# Fitting a nanobody to a helical face of a DUF4296 protein

How does a binder cover exposed hydrocarbon while accommodating the charges beside it? That is the problem posed by this site on the DUF4296 domain-containing protein from Candidatus Uhrbacteria, whose helices display methionine, leucine, isoleucine and tyrosine alongside lysine, glutamate and arginine.

Target sequence: MNKLILSLAAVSFLGAGCFSQPSDSITPEPIAAPPQEVPSATVPVMNSAAKTESLNLMLEVGQLLIDASTAGVDATQLSAWEEEGYVGSRAIRDEDYEAAVTAFTGLRAKLVAAIAAAQ

Starting nanobody (VHH): EVQLQASGGGLVQAGGSLRLSCAASGRIFDNYAMAWFRQAPGKEREFVTAISLSDGSTSYTDSVKGRFTISRDNAKNTVYLEMNSLKPEDTAVYYCATMPNYKYFTPSREEWYVYWGQGTQVTVSS

This is the structural model for those sequences.
């Protein structure tokens, strides 16, 4: 029966099992090759430019929220768009400036369209 | 990058006063707002007060109105919080924060604040 201890493993390989150990580097990196831009020099410049752009877009979205309110856009819709703005500001706090630019650019387009429709 | 340093906390008896300072070490533009938030032990962080750098308007949570005053020294890039008539329930870590200021973002929503200082402890004993 203690011999069964061997088999404990049986089941567990258990144990193990999940041992993959160390995460390996085999993580596929795959992937996703992104849009490869490339030039190494772009990384730092793009991050700095994206930071400035995200802050400017945040200011622009803020003015557009006021303009949409003045144009009579529905208050429930404005509240929902304010919450979409939180996605952008959280991305700035997390220093994910490209995500912030994406979020605010999308929100800007919605606000511009809504203001135009209300005129 | 803007860095914020909060200071001036300490231990004080109920009824006493303290002044907190929040100094910014980068450029803060006229279109920003600066605020104080606080977090008491075991509670969520809450808004205390804010000042708009564009027009100087202020906002206060109800529990501090008449006791706390926010002000700005433009020459020193510093915001102050004068706290008078302190109560034990004012005990908290006080944080300063800043955001691009505009009117539709309500100053009480911490989600809009993109730069935060480290806190300074205020303890009010009874």

All structures and binding outcomes here are computed, not measured. Numbering is sequential along each chain and follows no antibody scheme.

The nanobody starts out touching the target mainly through its CDR3 loop, with framework residues E1 and W116 meeting target K51 and R93, respectively. Each variant makes replacements in the working design, the best nanobody so far.

## 1. Y104V, W112L and V114R

Problem: What do Y104V, W112L and V114R do together in CDR3?

Solution: Predicted binding is greatly reduced. Binder W112 originally lies against target M58, E82, G85 and Y86 and hydrogen-bonds to E82, while V114 sits among target M58, S89 and I92. Binder Y104 has no stable partner. The variant cannot be placed reliably, but shrinking the ring and putting charge on a largely nonpolar patch are both plausible costs.

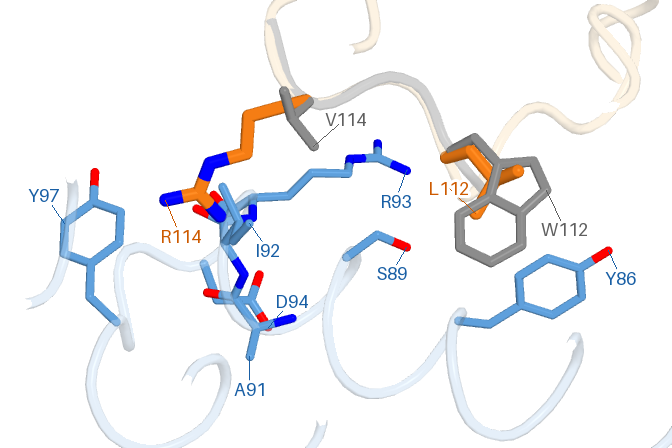
W112L and V114R are overlaid on the earlier pose near target Y86, S89, I92 and R93, with old side chains gray, new ones orange and target residues blue. These views use one predicted model apiece and draw its polar contacts as dashes; some don't hold up in repeat predictions, and the text doesn't count them.

## 2. F105R, W112S and V114T

Problem: How does CDR3 respond to the more polar F105R, W112S and V114T?

Solution: Computed binding goes down sharply, leaving no dependable pose. The replacements remove the F105 ring from beside target L65, strip away the tryptophan and swap a valine methyl for a hydroxyl. Lost hydrophobic surface is the likely common cause.

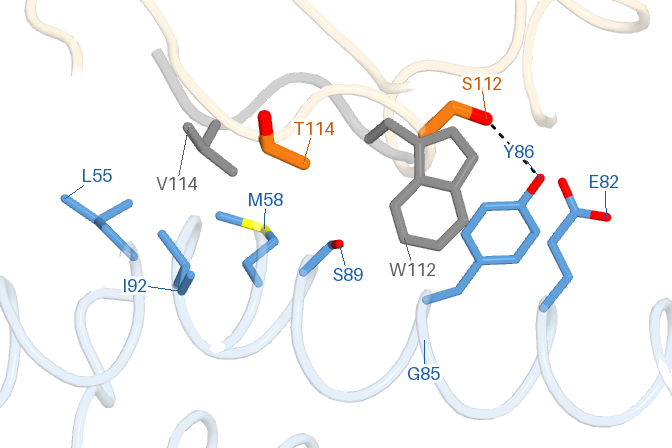
W112S and V114T appear with target M58, E82, Y86 and I92.

## 3. Y104N, W112F and Y113R

Problem: What follows from changing three CDR3 aromatics through Y104N, W112F and Y113R?

Solution: This variant is far inferior by the score, and its placement is uncertain. Binder Y113 only grazes target R93, so W112 is the main contact altered. Phenylalanine is smaller and cannot hydrogen-bond to target E82, though the other replacements may share the blame.

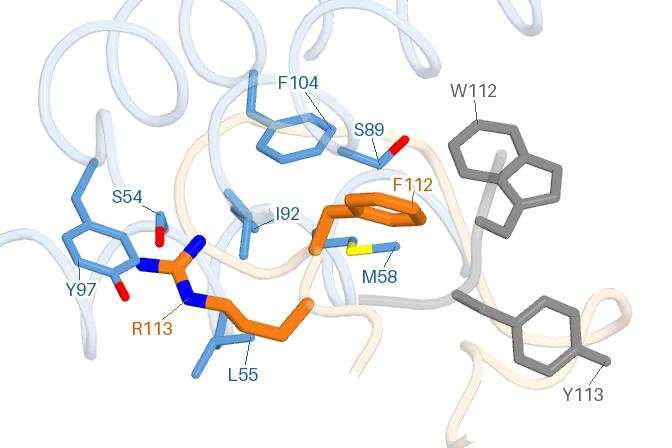
W112F and Y113R are overlaid on the earlier pose, with target L55, M58, S89 and I92.

## 4. Y113W

Problem: What does a larger CDR3 ring, Y113W, do alone?

Solution: Predicted binding is reduced. The tyrosine's marginal contact with target R93 does not explain this, and the tryptophan cannot be located with confidence.

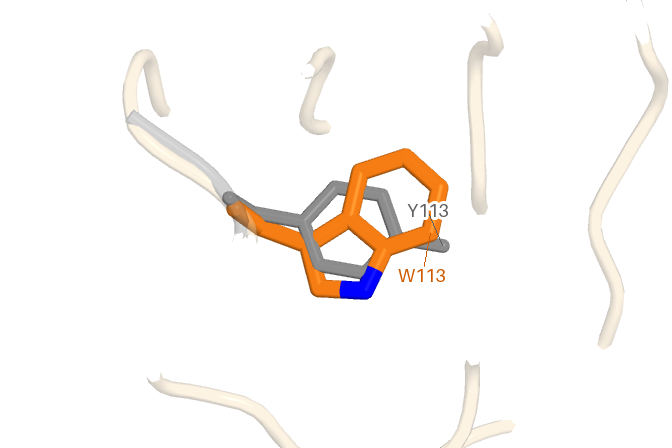
Y113W is overlaid on the earlier pose, with no target residue near enough to draw.

## 5. T106I

Problem: How does trading a CDR3 hydroxyl for hydrocarbon, T106I, affect the design?

Solution: Predicted binding is essentially unchanged, and the replacement is not kept. Threonine brushes target E82, whereas isoleucine finds no lasting partner. Binder K103 and F105 also lose their contacts with target I66 and L65, which suggests that these particular pairings are dispensable.

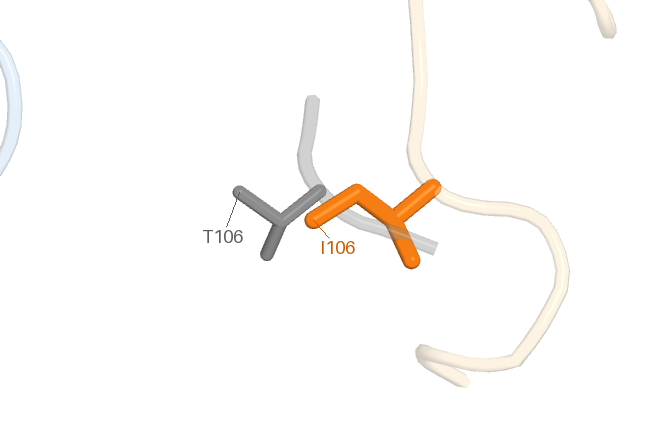
T106I is shown with no target residue in drawing range.

## 6. V114W

Problem: What happens when V114W adds bulk in CDR3?

Solution: The replacement is computed to be unfavorable. Valine nestles among target M58, S89 and I92, where an indole may be too large, although no trustworthy pose confirms a clash.

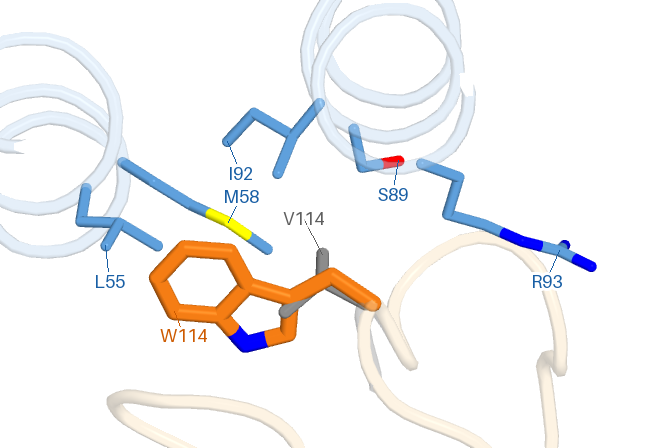
V114W is overlaid on the earlier pose beside target M58, S89 and I92.

## 7. R109W

Problem: What comes of exchanging a CDR3 charge for a ring with R109W?

Solution: Computed binding goes down. The arginine only skims target Y86 and the new arrangement is unresolved, so the contacts leave the cause open.

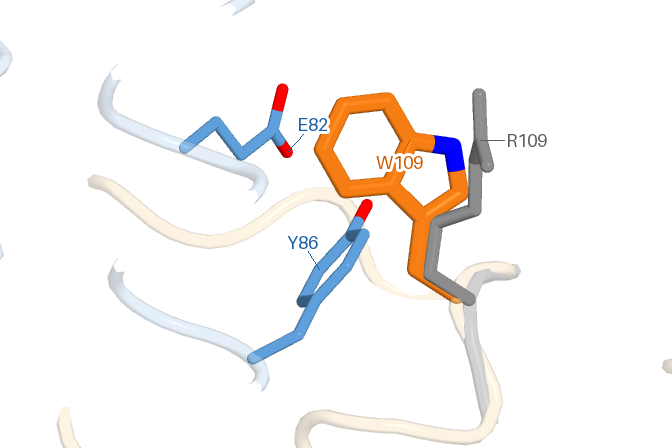
R109W is overlaid on the earlier pose near target E82 and Y86.

## 8. Y32I, W112F and Y115F

Problem: How does Y32I in CDR1 combine with W112F and Y115F in CDR3?

Solution: The combination is inferior by the score and has no clear pose. Binder Y32 and Y115 lightly touch target L55, and Y115 also reaches K51. Losing the broad contact of W112 is again a suspect, but it is not tested alone.

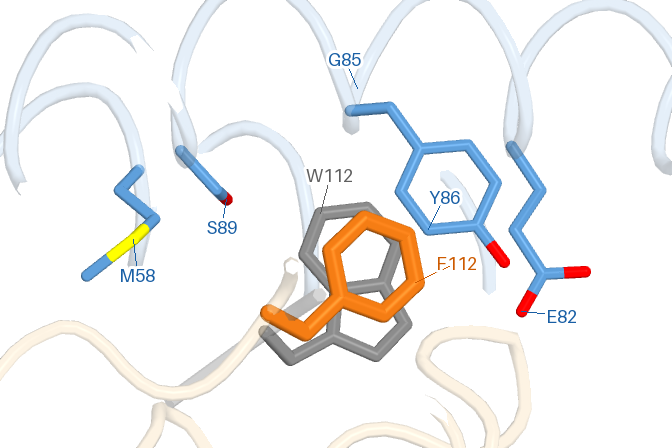
W112F appears with target M58, E82, G85 and Y86.

## 9. N31Y, Y102Q and W112R

Problem: What about N31Y in CDR1 with Y102Q and W112R in CDR3?

Solution: Predicted binding falls steeply, and the new contacts cannot be assigned. Beforehand, binder N31 just reaches target L59 and Y102 covers target G62. A flexible, charged arginine probably substitutes poorly for the flat W112 ring, even with target E82 nearby.

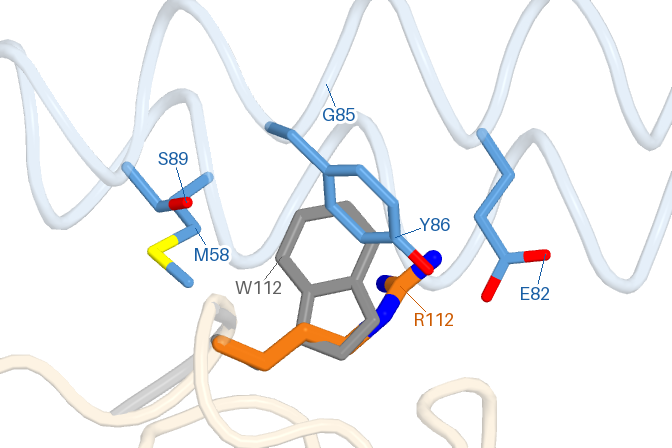
W112R is overlaid on the earlier pose among target M58, E82, G85 and Y86.

## 10. P100L, K103R and F105W

Problem: What is the effect of enlarging three CDR3 residues with P100L, K103R and F105W?

Solution: Computed binding goes down. Binder P100 rests on target M58 and L59, K103 on I66, and F105 on L65. Extra bulk or a loosened backbone could disturb this row, but the modelled complex is too uncertain to say.

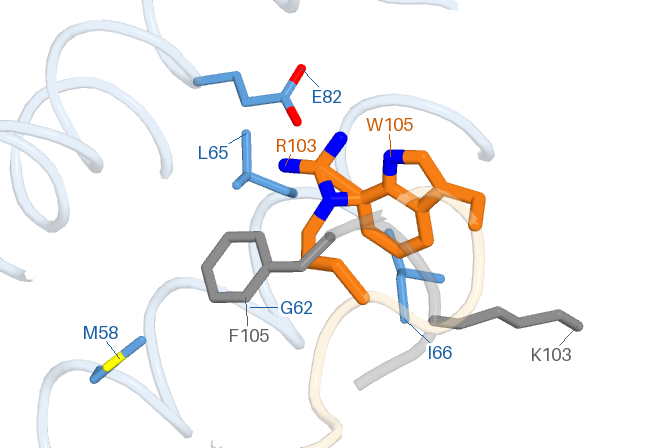
F105W and K103R are overlaid on the earlier pose near target G62, L65 and I66.

## 11. P100V

Problem: What if only the CDR3 proline changes, as P100V?

Solution: Predicted binding is reduced, and no convincing pose emerges. Valine could also offer hydrocarbon to target M58 and L59, so proline's ring shape or its restraint of the backbone probably matters.

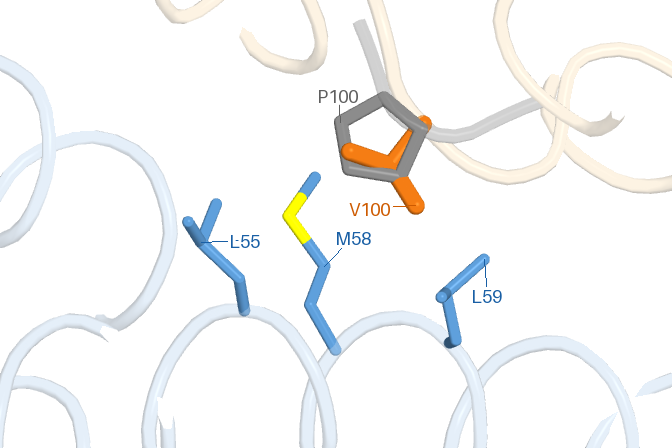
P100V is overlaid on the earlier pose beside target L55, M58 and L59.

## 12. E111Q, V114A and Y115W

Problem: How do E111Q, V114A and Y115W fare toward the end of CDR3?

Solution: They are computed to be strongly unfavorable. Binder E111 lies along target Y86 and forms a backbone hydrogen bond with S89, both of which glutamine could in principle keep. Alanine at 114 would cover less of target M58 and I92, a possible cause that the unreliable pose cannot confirm.

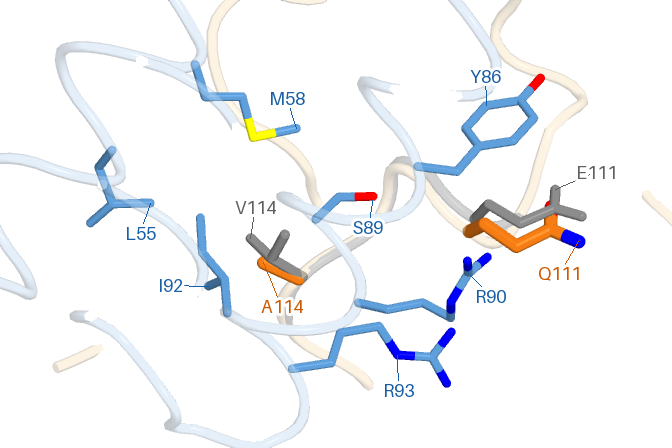
V114A and E111Q are overlaid on the earlier pose near target M58, Y86, S89 and I92.

## 13. A33V, N101S and V114A

Problem: What results from A33V in CDR1 with N101S and V114A in CDR3?

Solution: The variant is far inferior by the score, with no settled placement. Binder A33 has no consistent contact and N101 scarcely meets target L59. A second large loss involving V114A points toward an underfilled patch, without isolating that replacement.

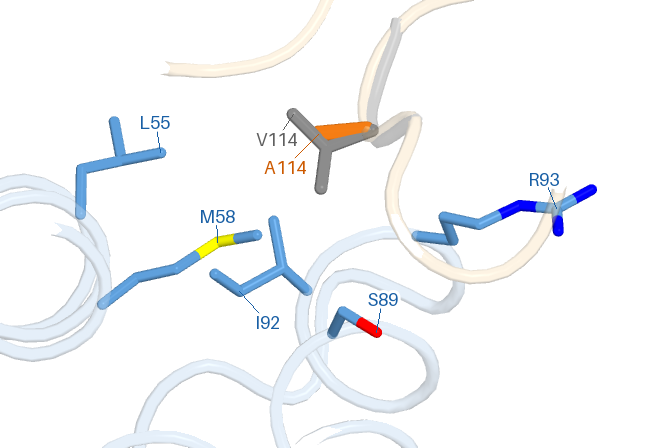
V114A is overlaid on the earlier pose beside target M58, S89 and I92.

## 14. Y113V

Problem: What does the smaller, branched Y113V do in CDR3?

Solution: Computed binding goes down, and the pose is doubtful. Since both tryptophan and valine are inferior here, tyrosine may help shape the loop, a role that its faint contact with target R93 would not reveal.

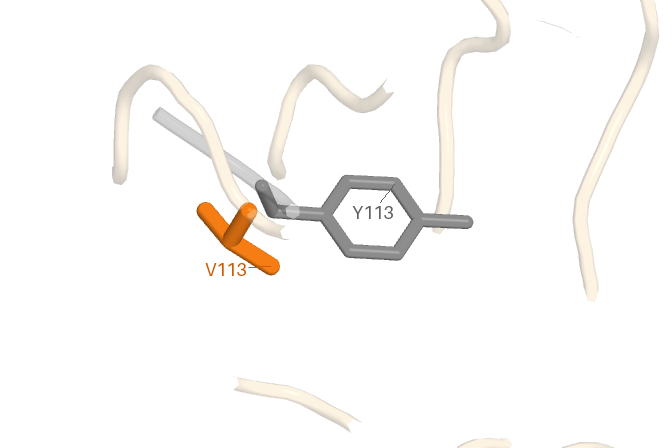
Y113V is overlaid on the earlier pose, with no target residue close enough to show.

## 15. Y32F

Problem: What happens when Y32F removes a hydroxyl from CDR1?

Solution: Predicted binding is improved, and this variant replaces the starting nanobody as the working design. Where tyrosine only grazes target L55, phenylalanine settles against it, plausibly because a nonpolar ring suits leucine better. The pose also shifts: binder Y104 takes over target I66 from K103, and F105 leaves target L65.

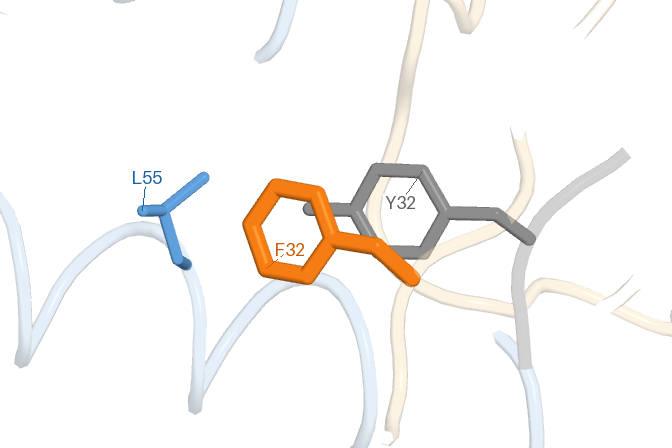
Y32F appears beside target L55.

## 16. Y102V, K103R and V114I

Problem: How do Y102V, K103R and V114I in CDR3 affect this working design?

Solution: Computed binding goes up greatly, and all three are carried forward. Binder Y102 has no stable contact after the preceding shift, whereas V102 meets target L59 and G62. R103, like the lysine, only brushes target I66. I114 keeps valine's partners, target M58, S89 and I92, and may fill the space more fully.

The pose moves again, with binder Y104 gaining a hydrogen bond to target E82 and W112 losing target M58. A closer aliphatic fit is a reasonable explanation, but no single replacement can take the credit.

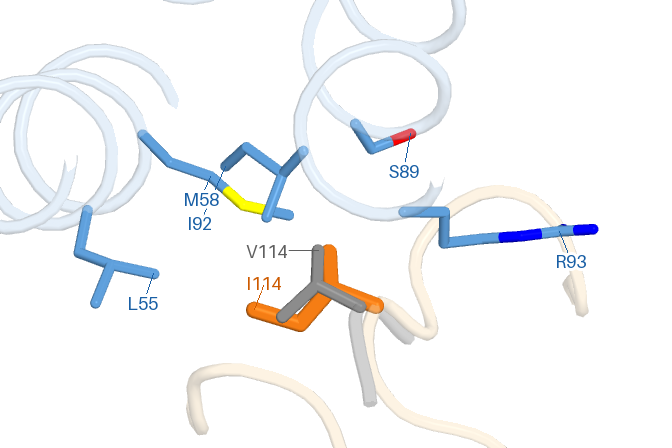
V114I appears among target M58, S89 and I92.

## 17. A33I, Y104F and R109K

Problem: What does A33I in CDR1 do alongside Y104F and R109K in CDR3?

Solution: The variant is superior by the score and becomes the working design. Binder F104 keeps the tyrosine's contacts with target L65, I66 and E82, minus the hydrogen bond. K109 gives up arginine's packing and hydrogen bond with target Y86, only skimming it and E82. I33, like alanine, has no regular partner, while R103 now rests against target I66.

Better nonpolar packing may outweigh the lost hydrogen bonds, though the contacts do not fully explain the gain.

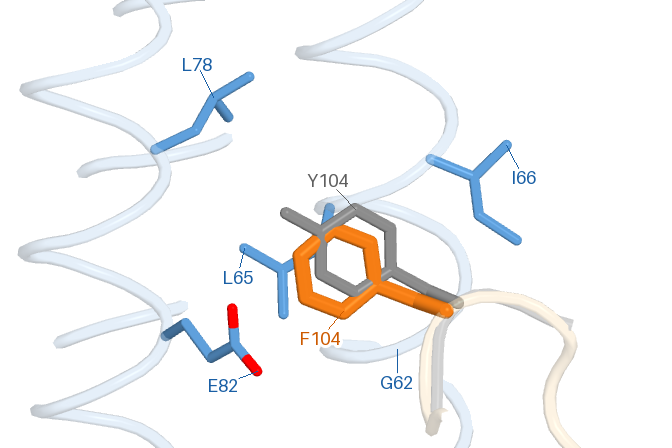
Y104F appears with target L65, I66 and E82.

## What this target wants

The best design overall is variant 17, which carries Y32F, A33I, Y102V, K103R, Y104F, R109K and V114I. It is far superior to the start by the score, and its interface is predicted with confidence.

Final sequence: EVQLQASGGGLVQAGGSLRLSCAASGRIFDNFIMAWFRQAPGKEREFVTAISLSDGSTSYTDSVKGRFTISRDNAKNTVYLEMNSLKPEDTAVYYCATMPNVRFFTPSKEEWYIYWGQGTQVTVSS

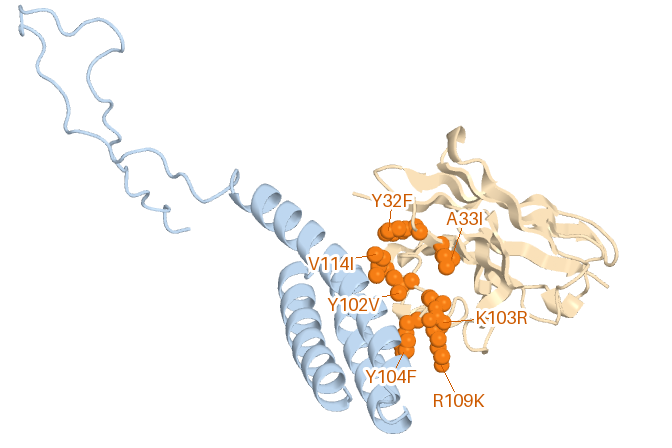
The final complex shows the target in pale blue and the binder in pale orange, with side chains that differ from the start as orange spheres.

The predictions favor a closely fitted, largely nonpolar CDR3. Along the target's stretch from M58 to I66, that means proline at binder position 100, compact valine at 102, and phenylalanines at 104 and 105, with R103 alongside. In CDR1, phenylalanine at 32 suits target L55 and is the only gain traced to a single replacement.

On the other side of the site, they favor a broad tryptophan at binder position 112 over target E82, G85 and Y86, and a medium, branched hydrocarbon at 114 against target M58, S89 and I92. Binder E111 and Y113 add backbone hydrogen bonds around target S89 and R93, and framework W116 lies against R93.

The predictions disfavor valine at 100, tryptophan at 109 or 114, and tryptophan or valine at 113. Replacing W112, or making 114 smaller, polar or charged, also accompanies reduced predicted binding, although that evidence comes entirely from combined replacements.